# Editing a nanobody against an EF-Tu C-terminal domain protein

The surface covered by this nanobody was a patch of β-strands and neighbouring loops, with charged side chains set among aromatic ones and glycines. It belonged to a translation elongation factor EFTu/EF1A C-terminal domain-containing protein from Allomuricauda. All structures and binding outcomes here were computed with a prediction model rather than measured.

Target sequence: MSIRIDFIAKVKFRTAKEGGRKSPAVEGYRPDLKFEFSESMFMAHQSWIEKDIVYPGDEIHARVTLASPHLLANKLAIGTGFTLNEGIYIVGYGQIEEIINPDLIKKV

Starting nanobody: QVQLVESGGALVQPGGSLRLSCAASGFTESDFIIRWYRQAPGKEREWVAGMLSVLGHSSYEDSVKGRFTISRDDARNTVYLQMNSLKPEDTAVYYCNVENVRSYWGQGTQVTVSS

Computed backbone of the complex, before any changes:
Amino acid sequence: MSIRIDFIAKVKFRTAKEGGRKSPAVEGYRPDLKFEFSESMFMAHQSWIEKDIVYPGDEIHARVTLASPHLLANKLAIGTGFTLNEGIYIVGYGQIEEIINPDLIKKV
Amino acid sequence: QVQLVESGGALVQPGGSLRLSCAASGFTESDFIIRWYRQAPGKEREWVAGMLSVLGHSSYEDSVKGRFTISRDDARNTVYLQMNSLKPEDTAVYYCNVENVRSYWGQGTQVTVSS
Repeated sequence: MSIRIDFIAKVKFRTAKEGGRKSPAVEGYRPDLKFEFSESMFMAHQSWIEKDIVYPGDEIHARVTLASPHLLANKLAIGTGFTLNEGIYIVGYGQIEEIINPDLIKKV
Repeated sequence: QVQLVESGGALVQPGGSLRLSCAASGFTESDFIIRWYRQAPGKEREWVAGMLSVLGHSSYEDSVKGRFTISRDDARNTVYLQMNSLKPEDTAVYYCNVENVRSYWGQGTQVTVSS
């Protein structure tokens, strides 16, 4: 079974000391994303290219699937930054490297 | 107590330049989403530019791309918006927004572009 991928991002997880997660994350991890251009949070889940388990402090490439991609239609570009959020806590950061779902691509 | 103070708004001629400043005080965290918004008379507030403090990446609303630059001076705890090639359509109150656990707003600074 293939899972729809909306975009690929480089993600850095904060260490626990920095206020990030205290435990590893596994495939299907679903932090809310908050983008540079919006105060709204967007639910998404991830899997990772290099490994199946990510630890606090890791820097890794994530395959990101948005729960509601239509809310971000024509909004995303390569290089767009976002935070990974568990409630009020920022647990990491990401930057888009490749947009797979063309509907998300910001148009001129 | 967290405070954001915008400054630098002025009356300028079309084609002119301004640099807006947003001085931040009272923050204990280094990780912020930083945004500039503007609101013209009779219009909704609109996002202009944004950056994540830790990435150094910035993004822009299409009508200002190539003319405006958001930047940060960590030593002065200040965010800037450099505005070049100003047009009458850029006339607005400009607001600084900084977000971490909470969202903070300044009171705004008026930019007027008129001949």

Numbering runs sequentially along each chain, without an antibody scheme. At the start, the binder's CDR1 reached target Arg14, Lys34 and Tyr93, its CDR2 lay between Glu36 and Gln95, and its CDR3 met Lys34 and Ile88. Each candidate was made from the running best and compared with it.

1. Leu52→Ile and His57→Ser, both in CDR2, ranked higher than the start and became the running best. Ile52 lay against the same target residues as leucine had: Glu36, Gly81, Phe82 and Tyr93. Ser57 kept the hydrogen bond to Glu36 but gave up histidine's hold on Gly79, and binder Leu55 left Gln95. With contacts only lost, the gain had no evident cause, and neither edit could be credited alone.

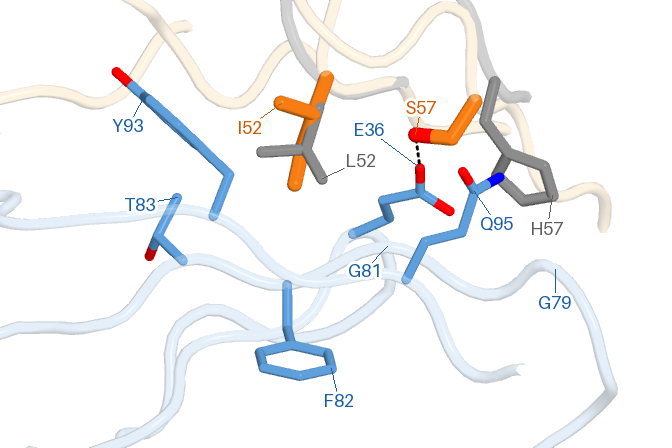
Leu52→Ile and His57→Ser near target Glu36, Gly79 and Tyr93, with old side chains in gray, new ones in orange and target residues in blue. Each close-up shows one of several predicted models, with close polar atoms joined by dashes; the text counts only contacts that most of the models share.

2. With Val101→Arg in CDR3, computed binding went up, and the edit was kept. Valine had touched only target Ile88, whereas arginine reached Tyr89 as well. Its long side chain probably covered more of this hydrophobic edge while leaving the charged tip in water.

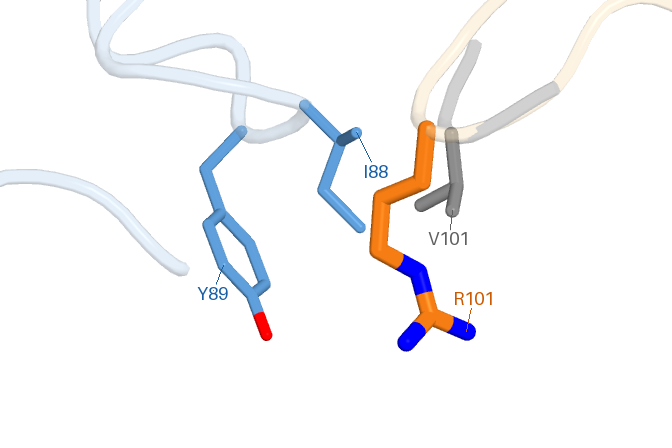
Val101→Arg beside target Ile88 and Tyr89.

3. Leu55→Phe and Ser59→Asn in CDR2, with Asn100→Ser in CDR3, were predicted to bind worse and were dropped. Phe55 extended leucine's contact with target Tyr93 to Lys10, Gly94 and Gln95. Asn59 still bonded to Glu36 and added the Gly79 backbone, while position 100 stayed peripheral. The pose shifted, however: binder Arg35 lost backbone hydrogen bonds to target Phe35 and Ser38, and binder Asp31 neared the like charge of target Glu18. Those costs may have outweighed the additions.

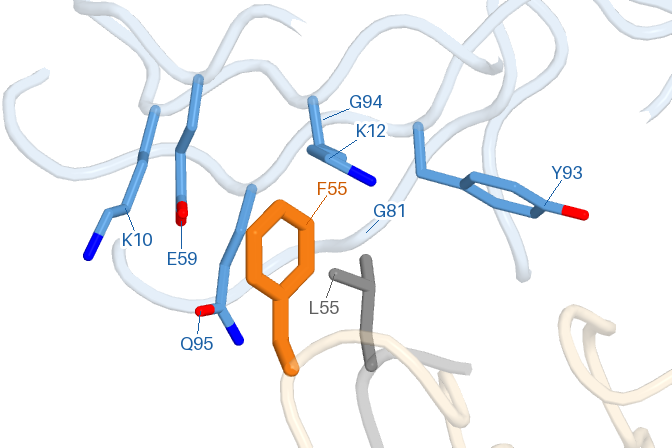
Leu55→Phe with target Lys10, Tyr93, Gly94 and Gln95.

4. Phe32→Val in CDR1, paired with Leu55→Phe, ranked lower and was set aside. Neither side chain at 32 held a steady contact. Phe55 again spread across target Tyr93, Gly94 and Gln95, but binder Arg45 lost its salt bridge to target Glu39. Covering more surface did not by itself secure a better prediction.

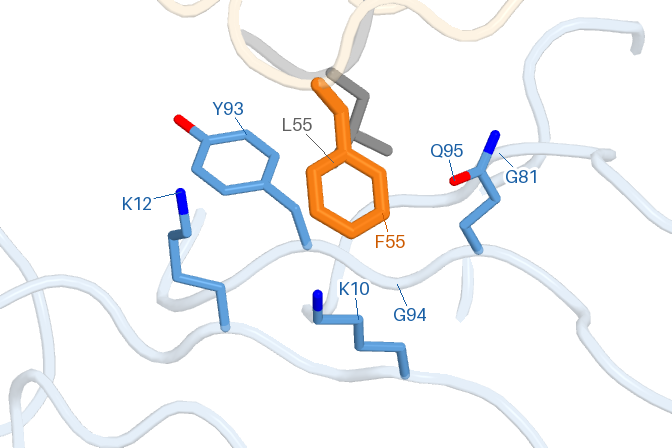
Leu55→Phe over target Tyr93, Gly94 and Gln95.

5. Ser59→Asn alone was expected to hurt, so serine stayed. Its hydroxyl had hydrogen-bonded to target Glu36, whereas asparagine merely rested against that residue. Binder Arg35 also lost its bond to the target Phe35 backbone. The larger amide probably fitted less well beside the glutamate.

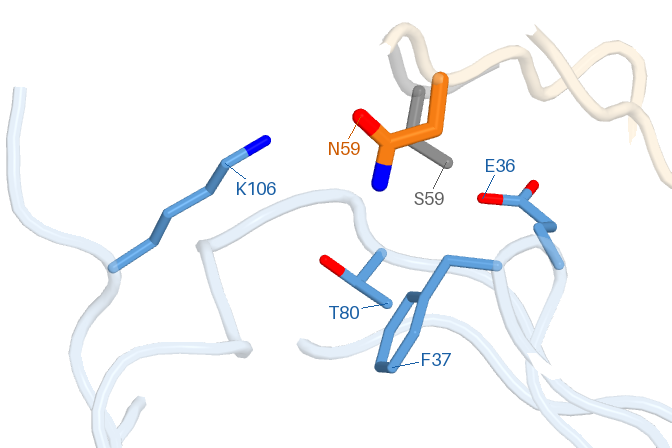
Ser59→Asn near target Glu36 and Phe37.

6. Asn100→Trp left computed binding about level and was not adopted. Asparagine had only grazed target Ile88 and Ile90, and tryptophan found no lasting contact. A large hydrophobic ring apparently had little to offer from this CDR3 position.

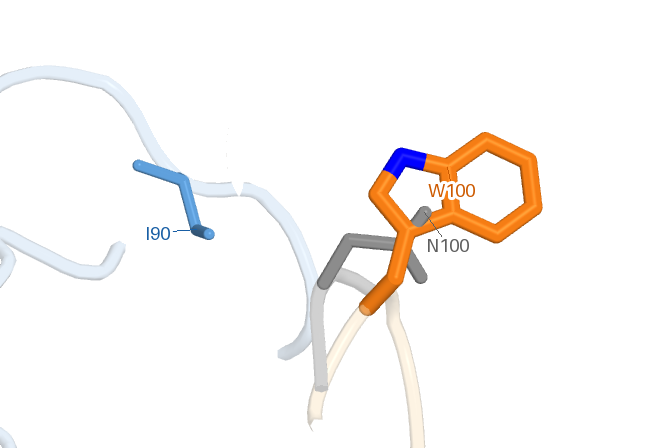
Asn100→Trp near target Ile90.

7. Val54→Pro, Leu55→Phe and Asn100→Ser together were predicted to bind better, and all were carried forward. Proline touched target Tyr93 more lightly than valine had, Phe55 added Gly94 and Gln95, and Ser100 just brushed Ile88. Binder Ile52 gained target Thr83, and the backbones of binder Ser58 and Ser59 bonded to Glu36, although binder Tyr37 and Arg45 let go of target Glu39. Proline restricts backbone motion and may have settled CDR2 into a better shape, but its contribution was never isolated.

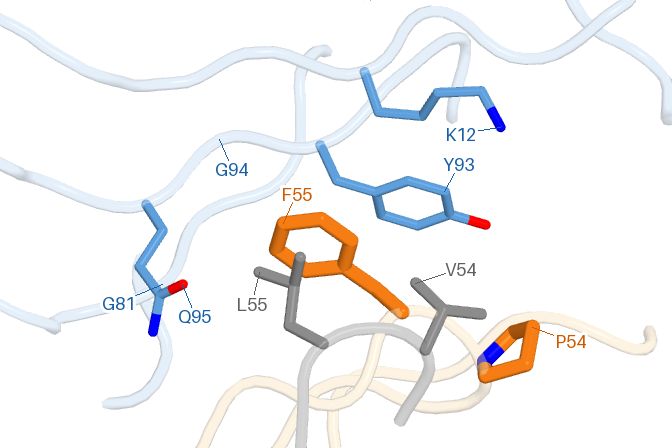
Val54→Pro and Leu55→Phe beside target Tyr93, Gly94 and Gln95.

8. On this new running best, Ser59→Asn sent computed binding sharply down and was rejected. Serine had held target Glu36 through both backbone and side chain. Asparagine still hydrogen-bonded to the glutamate, but the backbone bonds from binder positions 58 and 59 disappeared. Its extra bulk may have kept the loop from sitting close enough.

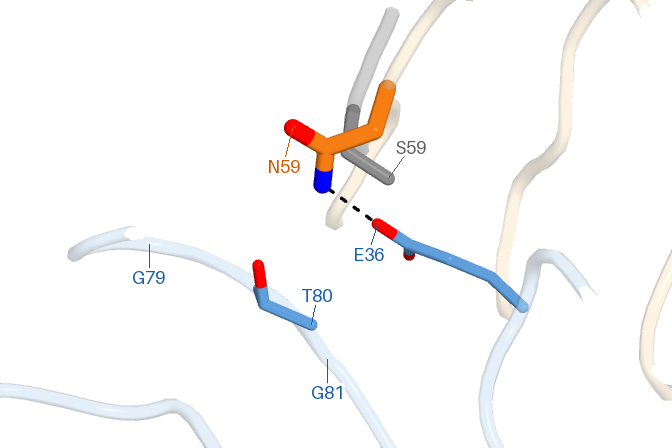
Ser59→Asn with target Glu36, Gly79 and Thr80.

9. The CDR1 pair Phe32→Val and Ile33→Leu ranked far lower and was discarded. Val32 skimmed target Tyr93, and Leu33 added Glu36 to isoleucine's contacts with Lys34 and Thr83. Despite some gains elsewhere, binder Asp31 lost its hydrogen bond to Tyr93 and approached target Glu18, while binder Arg101 came off Ile88. The disturbance seemed to spread beyond the edited residues.

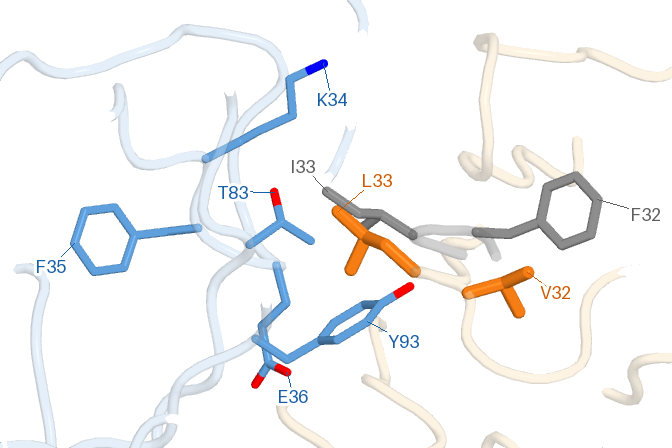
Phe32→Val and Ile33→Leu near target Lys34, Glu36, Thr83 and Tyr93.

10. By the model, Ile33→Leu alone made binding much less likely, and isoleucine was retained. Leucine kept target Thr83 but traded Lys34 for Glu36. Binder Arg101 again lost Ile88, though Arg45 regained its salt bridge to target Glu39. The two side chains are isomers, so shape probably mattered: isoleucine branches closer to the backbone. This edit could account for the previous candidate's fall.

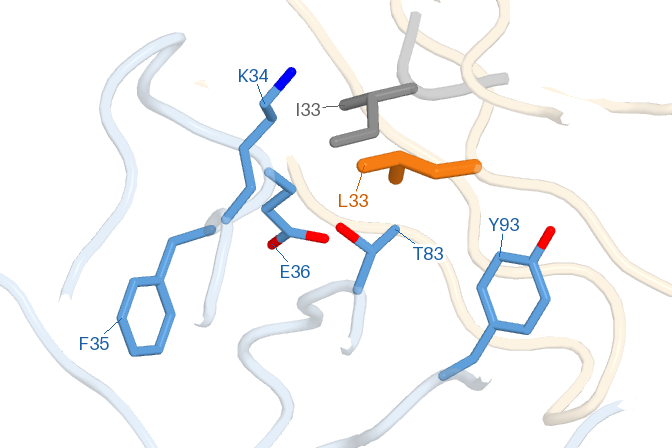
Ile33→Leu among target Lys34, Glu36 and Thr83.

11. Phe32→Val by itself ranked about the same, leaving the running best unchanged. Neither residue engaged the target steadily, which suggested that the ring contributed little to this interface.

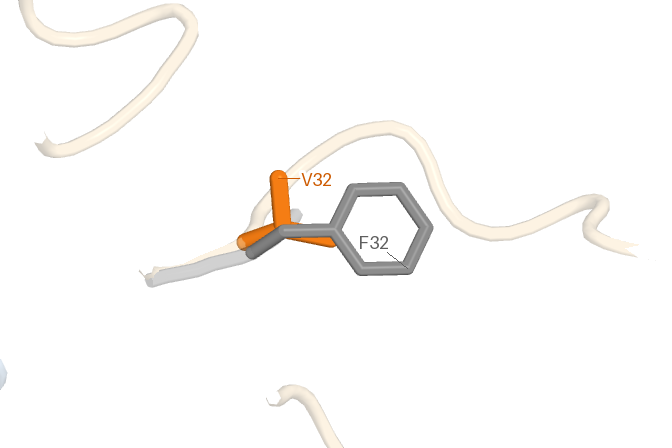
Phe32→Val, with no target residue close enough to be drawn.

12. Ile34→Ala, in the binder's CDR1, was expected to help and joined the running best. Neither isoleucine nor alanine had a steady target contact, so the contacts did not explain the result. This position usually faces a nanobody's core, and a smaller side chain may have adjusted how its neighbours, Ile33 and Arg35, were presented.

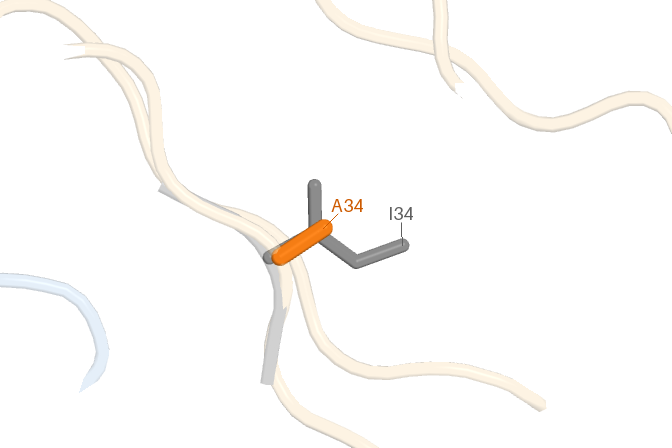
Ile34→Ala, with no target residue near enough to show.

13. Combining Phe32→Val, Ile33→Leu and Ser59→Asn gave far worse predicted binding, and none was kept. Val32 lost phenylalanine's faint touch on target Ile90, and Leu33 left Lys34 and Thr83 for Glu36. Asn59 gained a bond to the Gly79 backbone but lost its own backbone bond to Glu36. Binder Asp31 also lost its bond to Tyr93. The edits at 33 and 59 had each ranked lower alone, making them the likely causes.

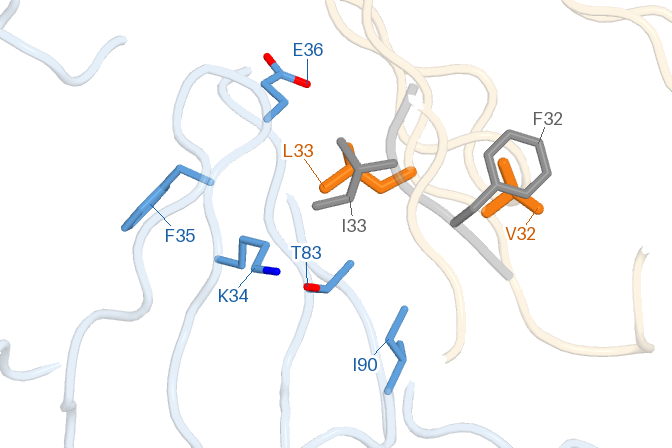
Phe32→Val and Ile33→Leu with target Lys34, Glu36, Thr83 and Ile90.

14. Asp31→Ile, Ser53→Val and Ser59→Asn ranked much lower and were abandoned. Aspartate had formed a salt bridge with target Arg14 and a hydrogen bond with Tyr93, neither of which an isoleucine side chain can make. Binder Phe32 settled against Arg14 and Ile90, while Val53 lost serine's slight contact with Tyr93. Asn59 reached Gly79, but binder Ser57, Ser58 and the position 59 backbone all released Glu36. Losing Asp31 looked costly, though the accompanying edits obscured its share.

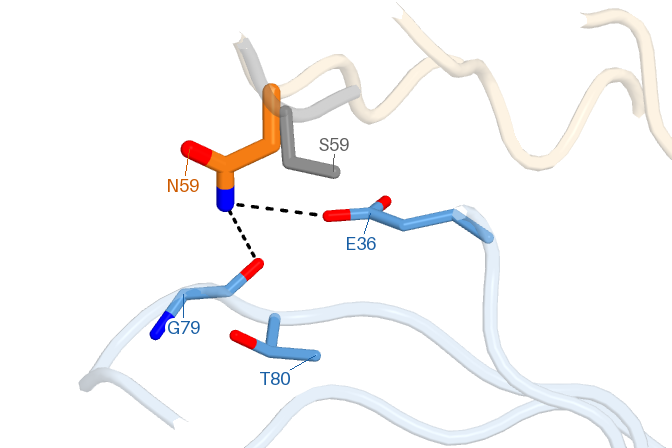
Ser59→Asn beside target Glu36, Gly79 and Thr80.

15. Computed binding fell steeply with Phe32→Val, Ser53→Val and Ser59→Asn, so the running best stood. The valines lost marginal contacts with target Ile90 and Tyr93, respectively. Asn59 bonded to Glu36 and the Gly79 backbone, but the backbone bonds from binder 58 and 59 to Glu36 vanished again. The asparagine was a sufficient explanation, leaving the effect of Val53 unknown.

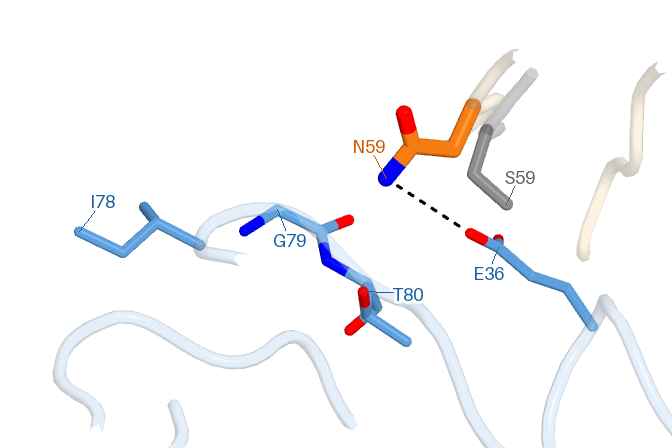
Ser59→Asn near target Glu36, Ile78 and Gly79.

16. Ser59→Asn alone, now alongside binder Ala34, was predicted to bind far worse and was not kept. Serine's backbone and side-chain hydrogen bonds to target Glu36 gave way to simple contact. Across candidates, asparagine ranked lower whether or not it bonded to the glutamate, which pointed to a problem of fit.

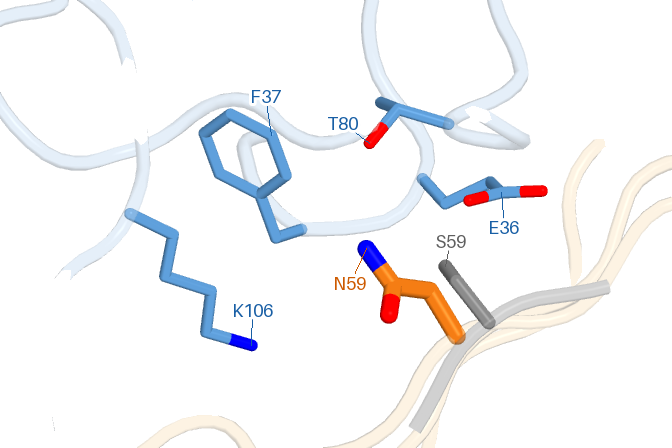
Ser59→Asn with target Glu36, Phe37 and Lys106.

The overall best was candidate 12, carrying Ile34→Ala, Leu52→Ile, Val54→Pro, Leu55→Phe, His57→Ser, Asn100→Ser and Val101→Arg. It ranked far higher than the start, and its interface was predicted with confidence.

Final nanobody: QVQLVESGGALVQPGGSLRLSCAASGFTESDFIARWYRQAPGKEREWVAGMISPFGSSSYEDSVKGRFTISRDDARNTVYLQMNSLKPEDTAVYYCNVESRRSYWGQGTQVTVSS

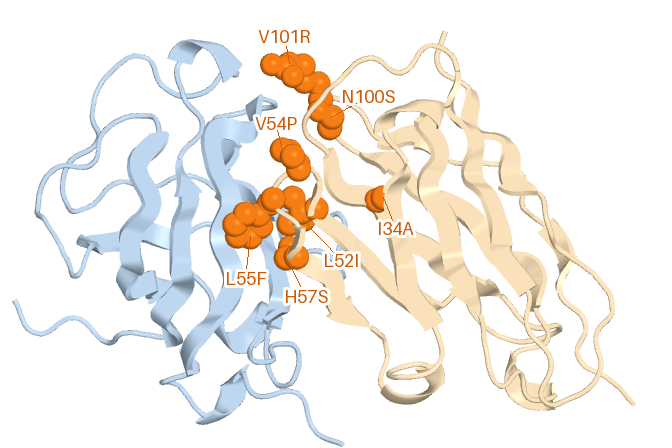
The whole final complex, with the target in pale blue, the binder in pale orange and side chains that differ from the start as orange spheres.

The predictions favored a binder built around target Glu36, held by small hydroxyl side chains at binder 57 and 59 and by the backbone at 58 and 59. Binder Arg35 and Trp47 bonded to the target backbone along the same stretch. For packing, the model preferred isoleucine at 33 against target Lys34 and Thr83, and a long arginine at 101 over Ile88 and Tyr89. Ile52 on the Gly81 to Thr83 strand and Phe55 across Tyr93 to Gln95 completed that surface, though both were favored only in combinations, Phe55 only when Pro54 was present.

Around the rim, the best design kept acidic side chains opposite the target's basic ones: Asp31 with Arg14, Asp62 with Lys106 and Glu99 with Lys34. Away from the contacts, alanine was favored at binder 34, while the individual swaps at 32 and 100 made little difference. The predictions argued most clearly against asparagine at 59 and leucine at 33, modest chemical changes in places where exact shape appeared to matter.